Designing a minibinder against a MarR family regulator

How can a small protein grip a surface that is partly greasy and partly charged? The site considered here, on a MarR family winged helix-turn-helix transcriptional regulator from Corynebacterium bovis, mixes leucines and small helical residues with histidine, lysine, arginine and acidic side chains. A binder has to cover nonpolar surface while leaving the polar groups access to water or to suitable partners.

Target sequence: MDHDVIQSATALRYVILALQRQGNRQLTSALRGLNLTPSQAEVLEVLAEFGPMKTGDVGTYLLCESGSPSRILDTLAAKGLSIRSHPVDDRRATIHSVTASGRAALHRLNEVEHDFISSFAHDLEEVVSGPNQLREIIRTLTQLVRDPTLRGALARRFPGLEG

Starting binder, 75 residues: SEELKKRYEEEMQQFIEVMKRLGQDLAALEKVFEKADNYGEAIEAIRELIKTASPKEKSLYEGALEFVEELKKQQ

Predicted starting complex, target first:
Amino acid sequence: MDHDVIQSATALRYVILALQRQGNRQLTSALRGLNLTPSQAEVLEVLAEFGPMKTGDVGTYLLCESGSPSRILDTLAAKGLSIRSHPVDDRRATIHSVTASGRAALHRLNEVEHDFISSFAHDLEEVVSGPNQLREIIRTLTQLVRDPTLRGALARRFPGLEG
Amino acid sequence: SEELKKRYEEEMQQFIEVMKRLGQDLAALEKVFEKADNYGEAIEAIRELIKTASPKEKSLYEGALEFVEELKKQQ
Repeated sequence: MDHDVIQSATALRYVILALQRQGNRQLTSALRGLNLTPSQAEVLEVLAEFGPMKTGDVGTYLLCESGSPSRILDTLAAKGLSIRSHPVDDRRATIHSVTASGRAALHRLNEVEHDFISSFAHDLEEVVSGPNQLREIIRTLTQLVRDPTLRGALARRFPGLEG
Repeated sequence: SEELKKRYEEEMQQFIEVMKRLGQDLAALEKVFEKADNYGEAIEAIRELIKTASPKEKSLYEGALEFVEELKKQQ
């Protein structure tokens, strides 16, 4: 293994960590006015786009939350943003759905997150040479995600990243 | 009927409580819901609010509009 490659891999690992910390801090600050954490916002958005679904299915979409979605789903239900139901033909299954109030709250959440992403997109335009370079960066980084759970979540949320 | 009006009032109160817990300023919407007697009147009043809303107000009012429209569809 080339020493320059090892030093570059170390640097890349820490750059990724710095970007994740910066982004999480910025999103947490942007969501403060909504009394939502990034993990709560993620689960609500997953339910809105891909639900209704079972508790275990929610977990397969998550990139921000590393723990069990059950506690987050409890919190969303307590806030009136989601609701549990049980199918008539399988009362042991718990299905989670966004409430009408939750869909209304998503209008505010989507605006806050759009402002956050627009700021990041502006930063990207200042440092990349053009859309081809950005696509290649995303493609290359995506190929490094080999954990099956995370790769599955990426594929479900962003189909075509490697295409 | 009086049952529909009661359901309307209960649903609007629940929505207001949820959105207040999310830190939203509901003063204009509370006035709309107090004056309107049904979902249809509330919808028209919210559409008027949207016409002059700031961007942050607009996202709140659009969420409220979707909420009321969804409930009207269910009755």

Every structure and outcome here is computed, and none has been measured in a lab. The starting binder meets the target mainly through helix 1, the loop after it, and helix 4. All mutations are in the binder, and each variant is built on the best design so far and compared with it.

1. What does p.Val18Ile + p.Ser59Tyr do? Val18, in helix 1, rests against target Ser101, while Ser59, in helix 4, hydrogen-bonds to target Arg108 and Glu111. The variant is strongly disfavored by the calculation and is dropped. The model finds no reliable way to place it on the target. Both side chains grow, and an aromatic ring may not fit where serine sat, but either mutation could be responsible.

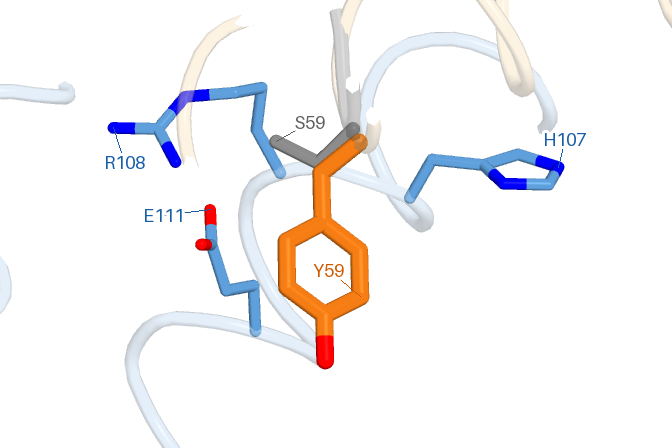
The p.Ser59Tyr mutation, overlaid on the earlier pose near target His107, Arg108 and Glu111, with the old side chain gray, the new one orange and target residues blue. Each close-up shows one of several predicted models, with close polar atoms joined by dashes; some don't hold up in repeat predictions, and the text doesn't count them.

2. How does p.Gly23Leu + p.Leu60Ile fare? Gly23, in the loop after helix 1, grazes target Gly33 and Asn35, and Leu60, in helix 4, lightly touches target Arg108. The pair is predicted to be highly deleterious and is set aside. Its binding geometry is uncertain. Glycine allows backbone turns that leucine resists, and isoleucine, which branches close to the backbone, suits helices less well than leucine, so both changes may distort the binder.

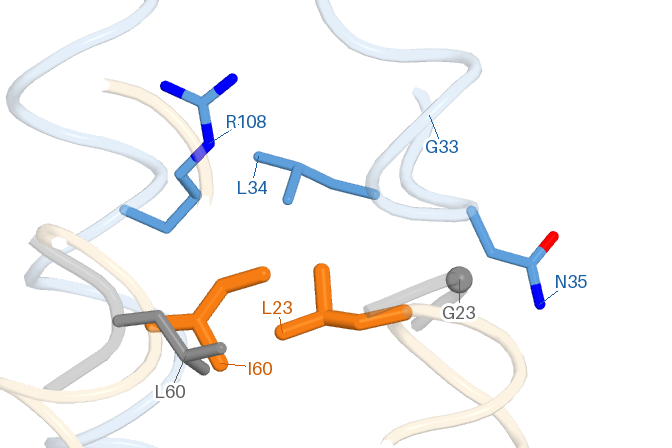
The p.Gly23Leu + p.Leu60Ile mutations with target Gly33, Leu34, Asn35 and Arg108.

3. What follows from p.Leu22Thr + p.Gly23Ser + p.Pro55Met? Leu22, in helix 1, nestles against target Leu36 and Leu81. Gly23 skims target Gly33 and Asn35, and Pro55, early in helix 4, just reaches target Glu111. This variant underperforms badly in silico, so the starting design stays. No dependable complex emerges. A short, polar threonine probably covers the target leucines poorly, though the loop glycine is also lost again and the effects cannot be separated.

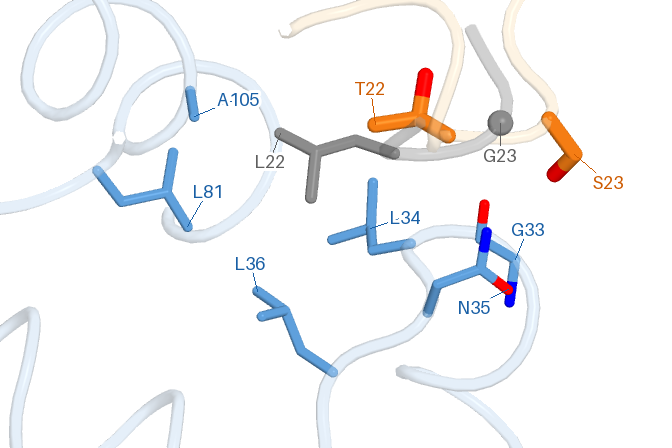
The p.Leu22Thr + p.Gly23Ser mutations, overlaid on the earlier pose near target Gly33, Asn35, Leu36 and Leu81.

4. Does p.Arg21Asn make a difference? Arg21, in helix 1, has a backbone hydrogen bond to target Asn35. The modelled interaction gets much stronger, and this variant becomes the best design so far. Asn21 keeps the same bond, so the contacts do not explain the gain. One possibility is that a long, positive side chain is unwelcome at a site that already carries basic residues such as target Lys79.

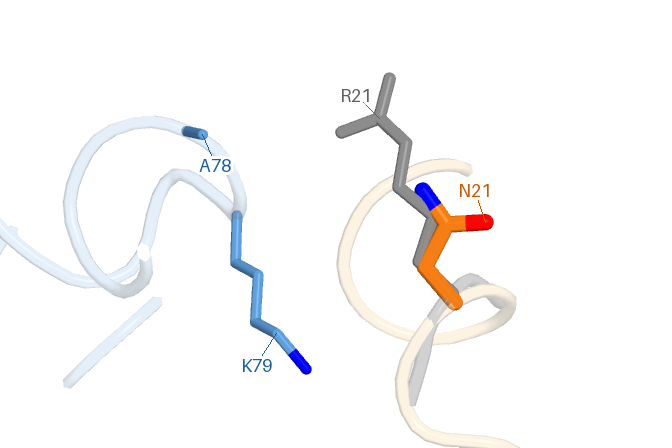
The p.Arg21Asn mutation with target Ala78 and Lys79.

5. What is the effect of p.Leu26Met + p.Pro55Lys? Leu26, in the loop, makes no lasting contact with the target, and Pro55 only brushes target Glu111. The calculation favors the variant, and both mutations are carried forward. Met26 still has no steady partner, whereas Lys55 lies along target Glu111 and forms a salt bridge with target Asp115. A flexible, positive side chain reaching this acidic patch is the likeliest explanation, although neither mutation is tested alone.

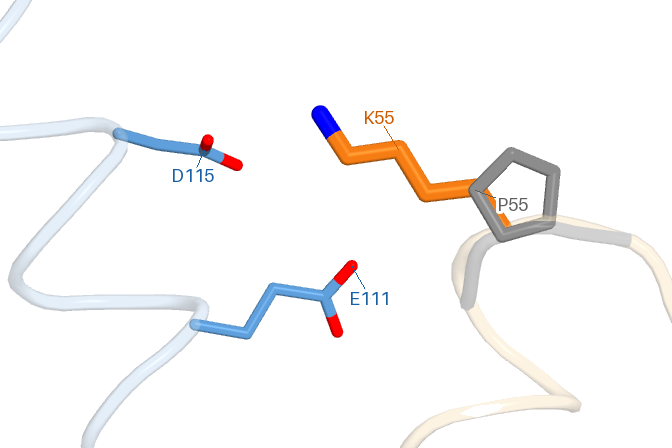
The p.Pro55Lys mutation with target Glu111 and Asp115.

6. How does the design respond to p.Gln14Glu + p.Ser54Asn + p.Gln74Arg? Gln14 is in helix 1, Ser54 in the loop before helix 4 and Gln74 at the end of that helix, and none touches the target consistently. The combination is predicted to be beneficial and becomes the best design so far. Glu14 and Asn54 remain without steady contacts, Arg74 grazes target Ala100, and binder Glu70 loses a salt bridge to target Arg103. These changes offer no clear reason for the improvement.

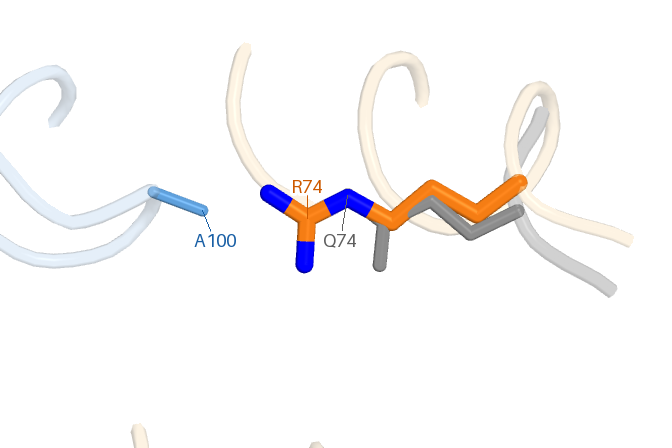
The p.Gln74Arg mutation with target Ala100.

7. What happens with p.Ser59Ala alone? Ser59 sits against target Arg108 and Glu111 and hydrogen-bonds to both. The modelled interaction gets weaker, and the serine is retained. Ala59 still touches both residues but makes no hydrogen bonds to them. Since alanine is essentially serine without its hydroxyl, that group appears to help, probably by satisfying charged neighbors while taking up little room.

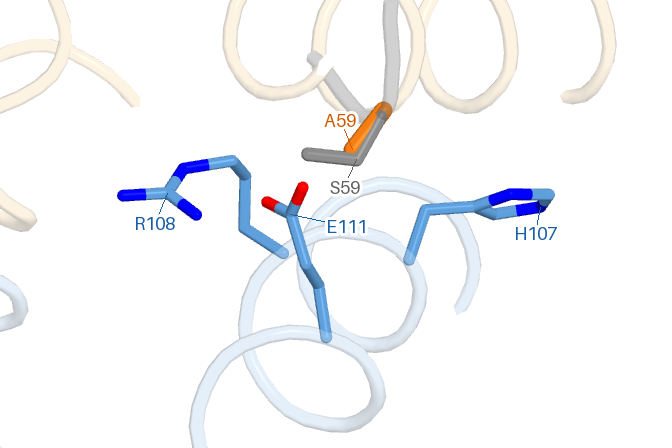
The p.Ser59Ala mutation with target His107, Arg108 and Glu111.

8. And what of p.Ser59Ala + p.Leu71Met + p.Lys72Glu? Ser59 has its hydrogen bonds to target Arg108 and Glu111, while Leu71 and Lys72, late in helix 4, have no stable target contacts. The variant is predicted to be neutral and is not adopted. Ala59 again touches without bonding, Met71 brushes target Ala100, and Glu72 finds no partner. Binder Glu70 regains its salt bridge to target Arg103, although binder Arg74 also comes near that positive charge. The added mutations seem to offset the missing hydroxyl, making it useful but not indispensable.

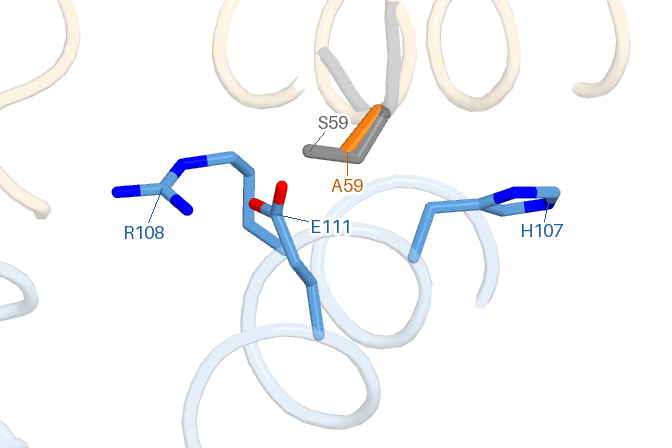
The p.Ser59Ala mutation, as modelled in this variant, with target His107, Arg108 and Glu111.

9. Where does p.Phe15Tyr + p.Lys56Ala + p.Ser59Tyr lead? Phe15, in helix 1, covers target Ser101 and Ala104. Lys56, in helix 4, leans on target Arg108 despite their like charges, and Ser59 bonds to target Arg108 and Glu111. The variant falls far behind in silico and is discarded. It cannot be placed on the target with confidence. Tyrosine at 59 is shared with variant 1, which strengthens the suspicion of crowding, but a hydroxyl added at 15 or contact lost at 56 could also matter.

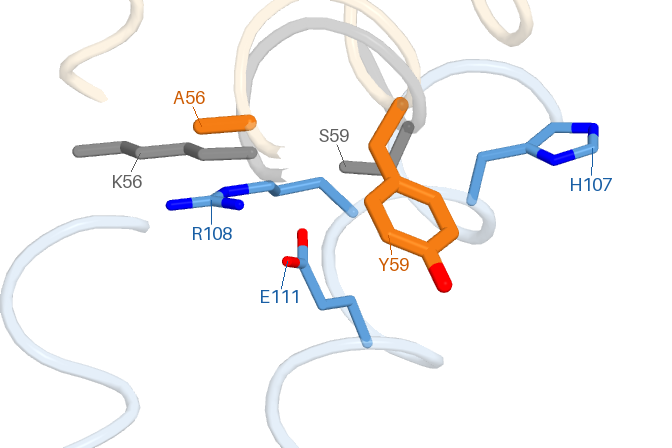
The p.Ser59Tyr + p.Lys56Ala mutations with target His107, Arg108 and Glu111.

10. What comes of p.Met26Pro + p.Leu60Ile + p.Glu62Gln? Met26 has no regular target partner, Leu60 now rests against target Arg108, and Glu62, in helix 4, just touches target His107. The calculation strongly disfavors this set, and it goes no further. The predicted arrangement is too uncertain to read contacts from. Proline may force the loop into a different shape, and isoleucine at 60 recurs from variant 2, but neither is isolated from the loss of charge at 62.

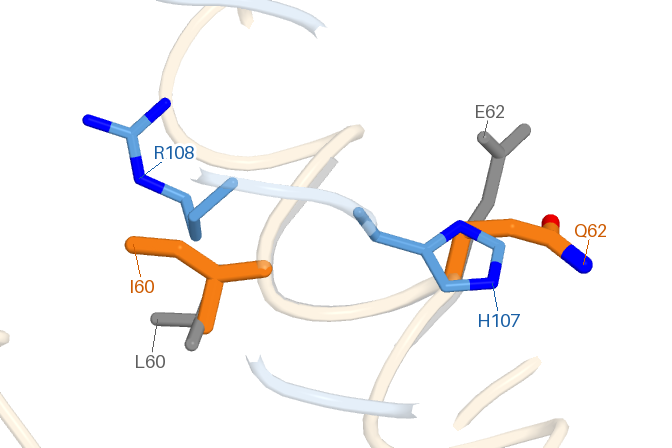
The p.Leu60Ile + p.Glu62Gln mutations, overlaid on the earlier pose near target His107 and Arg108.

11. How is p.Glu62Met + p.Gly63Lys + p.Phe67Arg received? Along helix 4, Glu62 skims target His107, Gly63 skims target Ala104 and His107, and Phe67 lies over target Ala100 and Ser101. The predicted effect is severely deleterious, so none is kept. The model settles on no trustworthy complex. Glycine may be what lets the two helices approach closely, and arginine is a poor substitute for a nonpolar ring. The variant also adds positive charge near target Arg103 and Arg108, which could repel it.

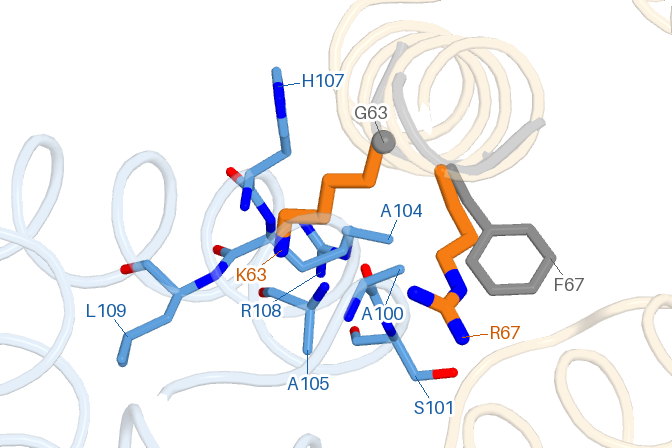
The p.Phe67Arg + p.Gly63Lys mutations, overlaid on the earlier pose near target Ala100, Ser101, Ala104 and His107.

12. What does p.Lys55Gly + p.Lys56His + p.Glu62Pro bring? Lys55 contacts target Glu111 and pairs with target Asp115, Lys56 lies against target Arg108, and Glu62 grazes target His107. The modelled interaction gets far weaker, and the best design so far stands. No clear binding mode remains. Glycine cannot form the salt bridge, and a mid-helix proline interrupts backbone hydrogen bonding, so helix 4 itself may be compromised. The part played by histidine is unknown.

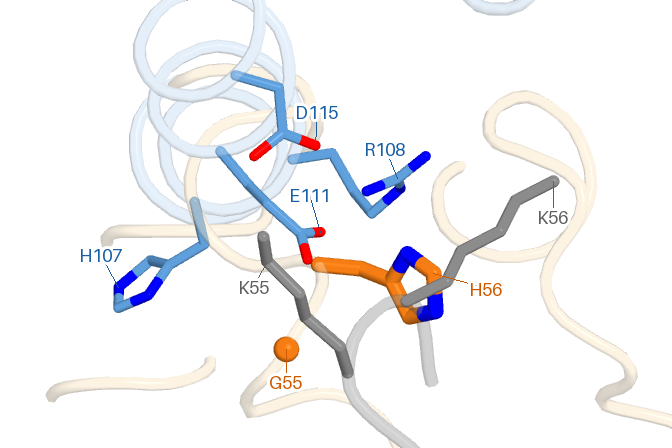
The p.Lys55Gly + p.Lys56His mutations, overlaid on the earlier pose near target Arg108, Glu111 and Asp115.

13. How does p.Lys55Arg + p.Leu60Asp + p.Glu66Ala compare? Lys55 meets target Glu111 and Asp115, Leu60 rests on target Arg108, and Glu66, in helix 4, hydrogen-bonds to target His107. The variant underperforms in silico by a wide margin and is left behind. Yet Arg55 forms salt bridges with target Glu111 and Asp115, Asp60 with target Arg108, and binder Glu70 with target Arg103, which binder Arg74 also approaches. Meanwhile, Ala66 merely touches target His107, and binder Gln24 and Ser59 lose their hydrogen bonds to target Arg108. The new ion pairs apparently fail to repay the disrupted bonds, though no single mutation can be blamed.

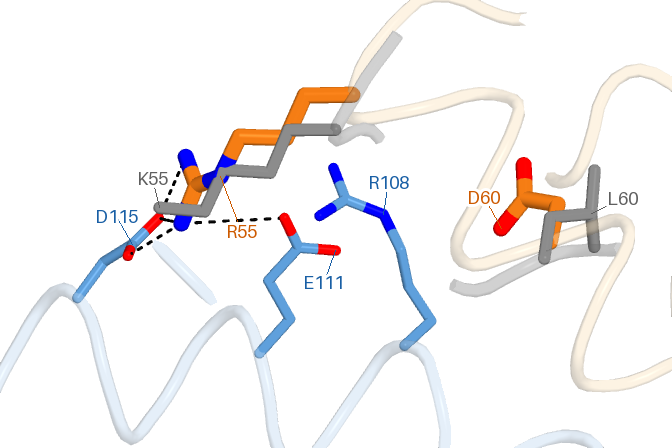
The p.Lys55Arg + p.Leu60Asp mutations with target Arg108, Glu111 and Asp115.

14. What changes with p.Gln24Leu + p.Glu30Lys? Gln24, in the loop, lies against target Arg108 and hydrogen-bonds to it, while Glu30, in helix 2, has no persistent target contact. The pair is disfavored by the calculation and is not taken up. Leu24 touches target Leu34 and Arg108 without the hydrogen bond, binder Met19 gains contact with target Ala104, and Lys30 stays unengaged. Leaving the arginine short of a polar partner may be the cost, although the charge reversal at 30 could contribute.

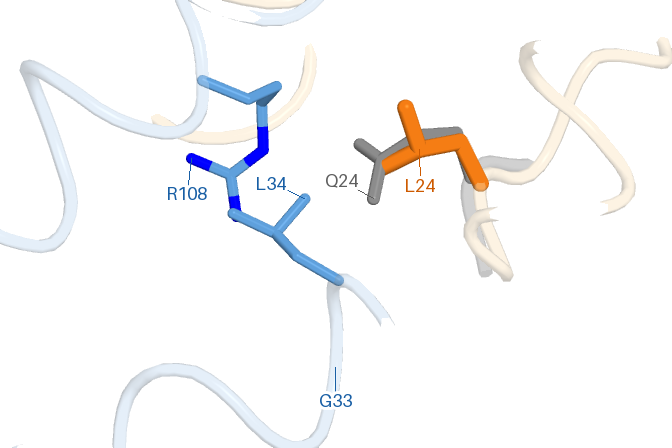
The p.Gln24Leu mutation with target Gly33, Leu34 and Arg108.

15. What results from p.Ser59Ala + p.Leu60Asp? Both original residues contact target Arg108, and Ser59 hydrogen-bonds to it and to target Glu111. The combination is predicted to be deleterious and is passed over. Asp60 forms a salt bridge with target Arg108 and binder Met19 reaches target Ala104, but Ala59 only grazes target His107, Arg108 and Glu111, and binder Gln24 loses hold of the arginine. The aspartate may draw that side chain away from its other partners, and it does not appear to make up for the missing serine.

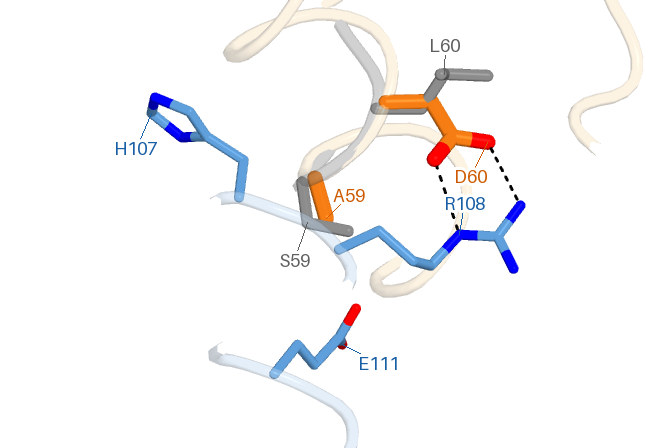
The p.Ser59Ala + p.Leu60Asp mutations with target His107, Arg108 and Glu111.

16. How does p.Gln24Leu + p.Leu60Asp turn out? Gln24 hydrogen-bonds to target Arg108, and Leu60 lies against the same residue. The modelled interaction is essentially unchanged, so the best design so far is kept. Leu24 contacts target Leu34 and Arg108, Asp60 pairs with that arginine, and binder Met19 touches target Ser101. Binder Ser59 loses its hydrogen bond to the arginine and its close fit against target Arg108 and Glu111. This looks like an even trade in which the polar partner moves from position 24 to 60, and it suggests that aspartate alone does not account for the large drop in variant 13.

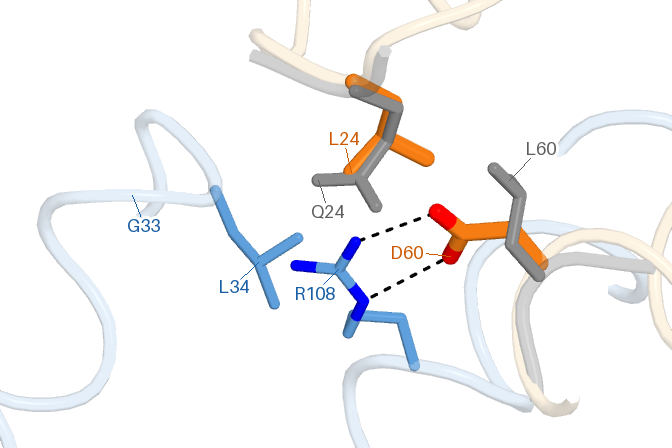
The p.Gln24Leu + p.Leu60Asp mutations with target Gly33, Leu34 and Arg108.

The best design overall is variant 6, which carries p.Gln14Glu + p.Arg21Asn + p.Leu26Met + p.Ser54Asn + p.Pro55Lys + p.Gln74Arg. It far outperforms the starting binder in silico, and its interface is predicted with confidence.

Final binder: SEELKKRYEEEMQEFIEVMKNLGQDMAALEKVFEKADNYGEAIEAIRELIKTANKKEKSLYEGALEFVEELKKRQ

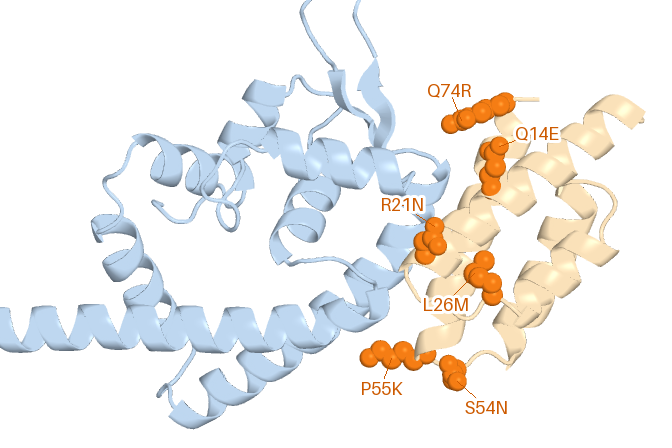
The whole final complex, with the target pale blue, the binder pale orange and the side chains that differ from the start shown as orange spheres.

What, then, does this target want from a binder? The predictions favor designs that keep nonpolar side chains over its leucines and small helical residues. Binder Leu22 meets target Leu34, Leu36 and Leu81, while binder Phe15, Val18, Met19 and Phe67 cover target Ala100, Ser101, Ala104 and Ala105. None of these binder positions is varied alone, so the case for each rests largely on the modelled structure. At binder position 21, asparagine is clearly favored over arginine.

On the charged part of the site, the predictions favor a small hydrogen-bonding serine at 59 beside target Arg108 and Glu111, and designs with lysine at 55 reaching target Asp115 and glutamate at 66 bonded to target His107. Target Arg108 seems to need a polar partner: binder Gln24 with Leu60 serves, and Leu24 with Asp60 does about as well. Extra salt bridges bring no assured predicted gain when they displace existing hydrogen bonds.

The calculations argue for avoiding tyrosine at 59, isoleucine at 60, replacement of the glycines at 23 and 63, polar or charged substitutes for Leu22 and Phe67, and proline at 26 or 62. Each appears only alongside other mutations, so these are cautions drawn from strongly disfavored combinations.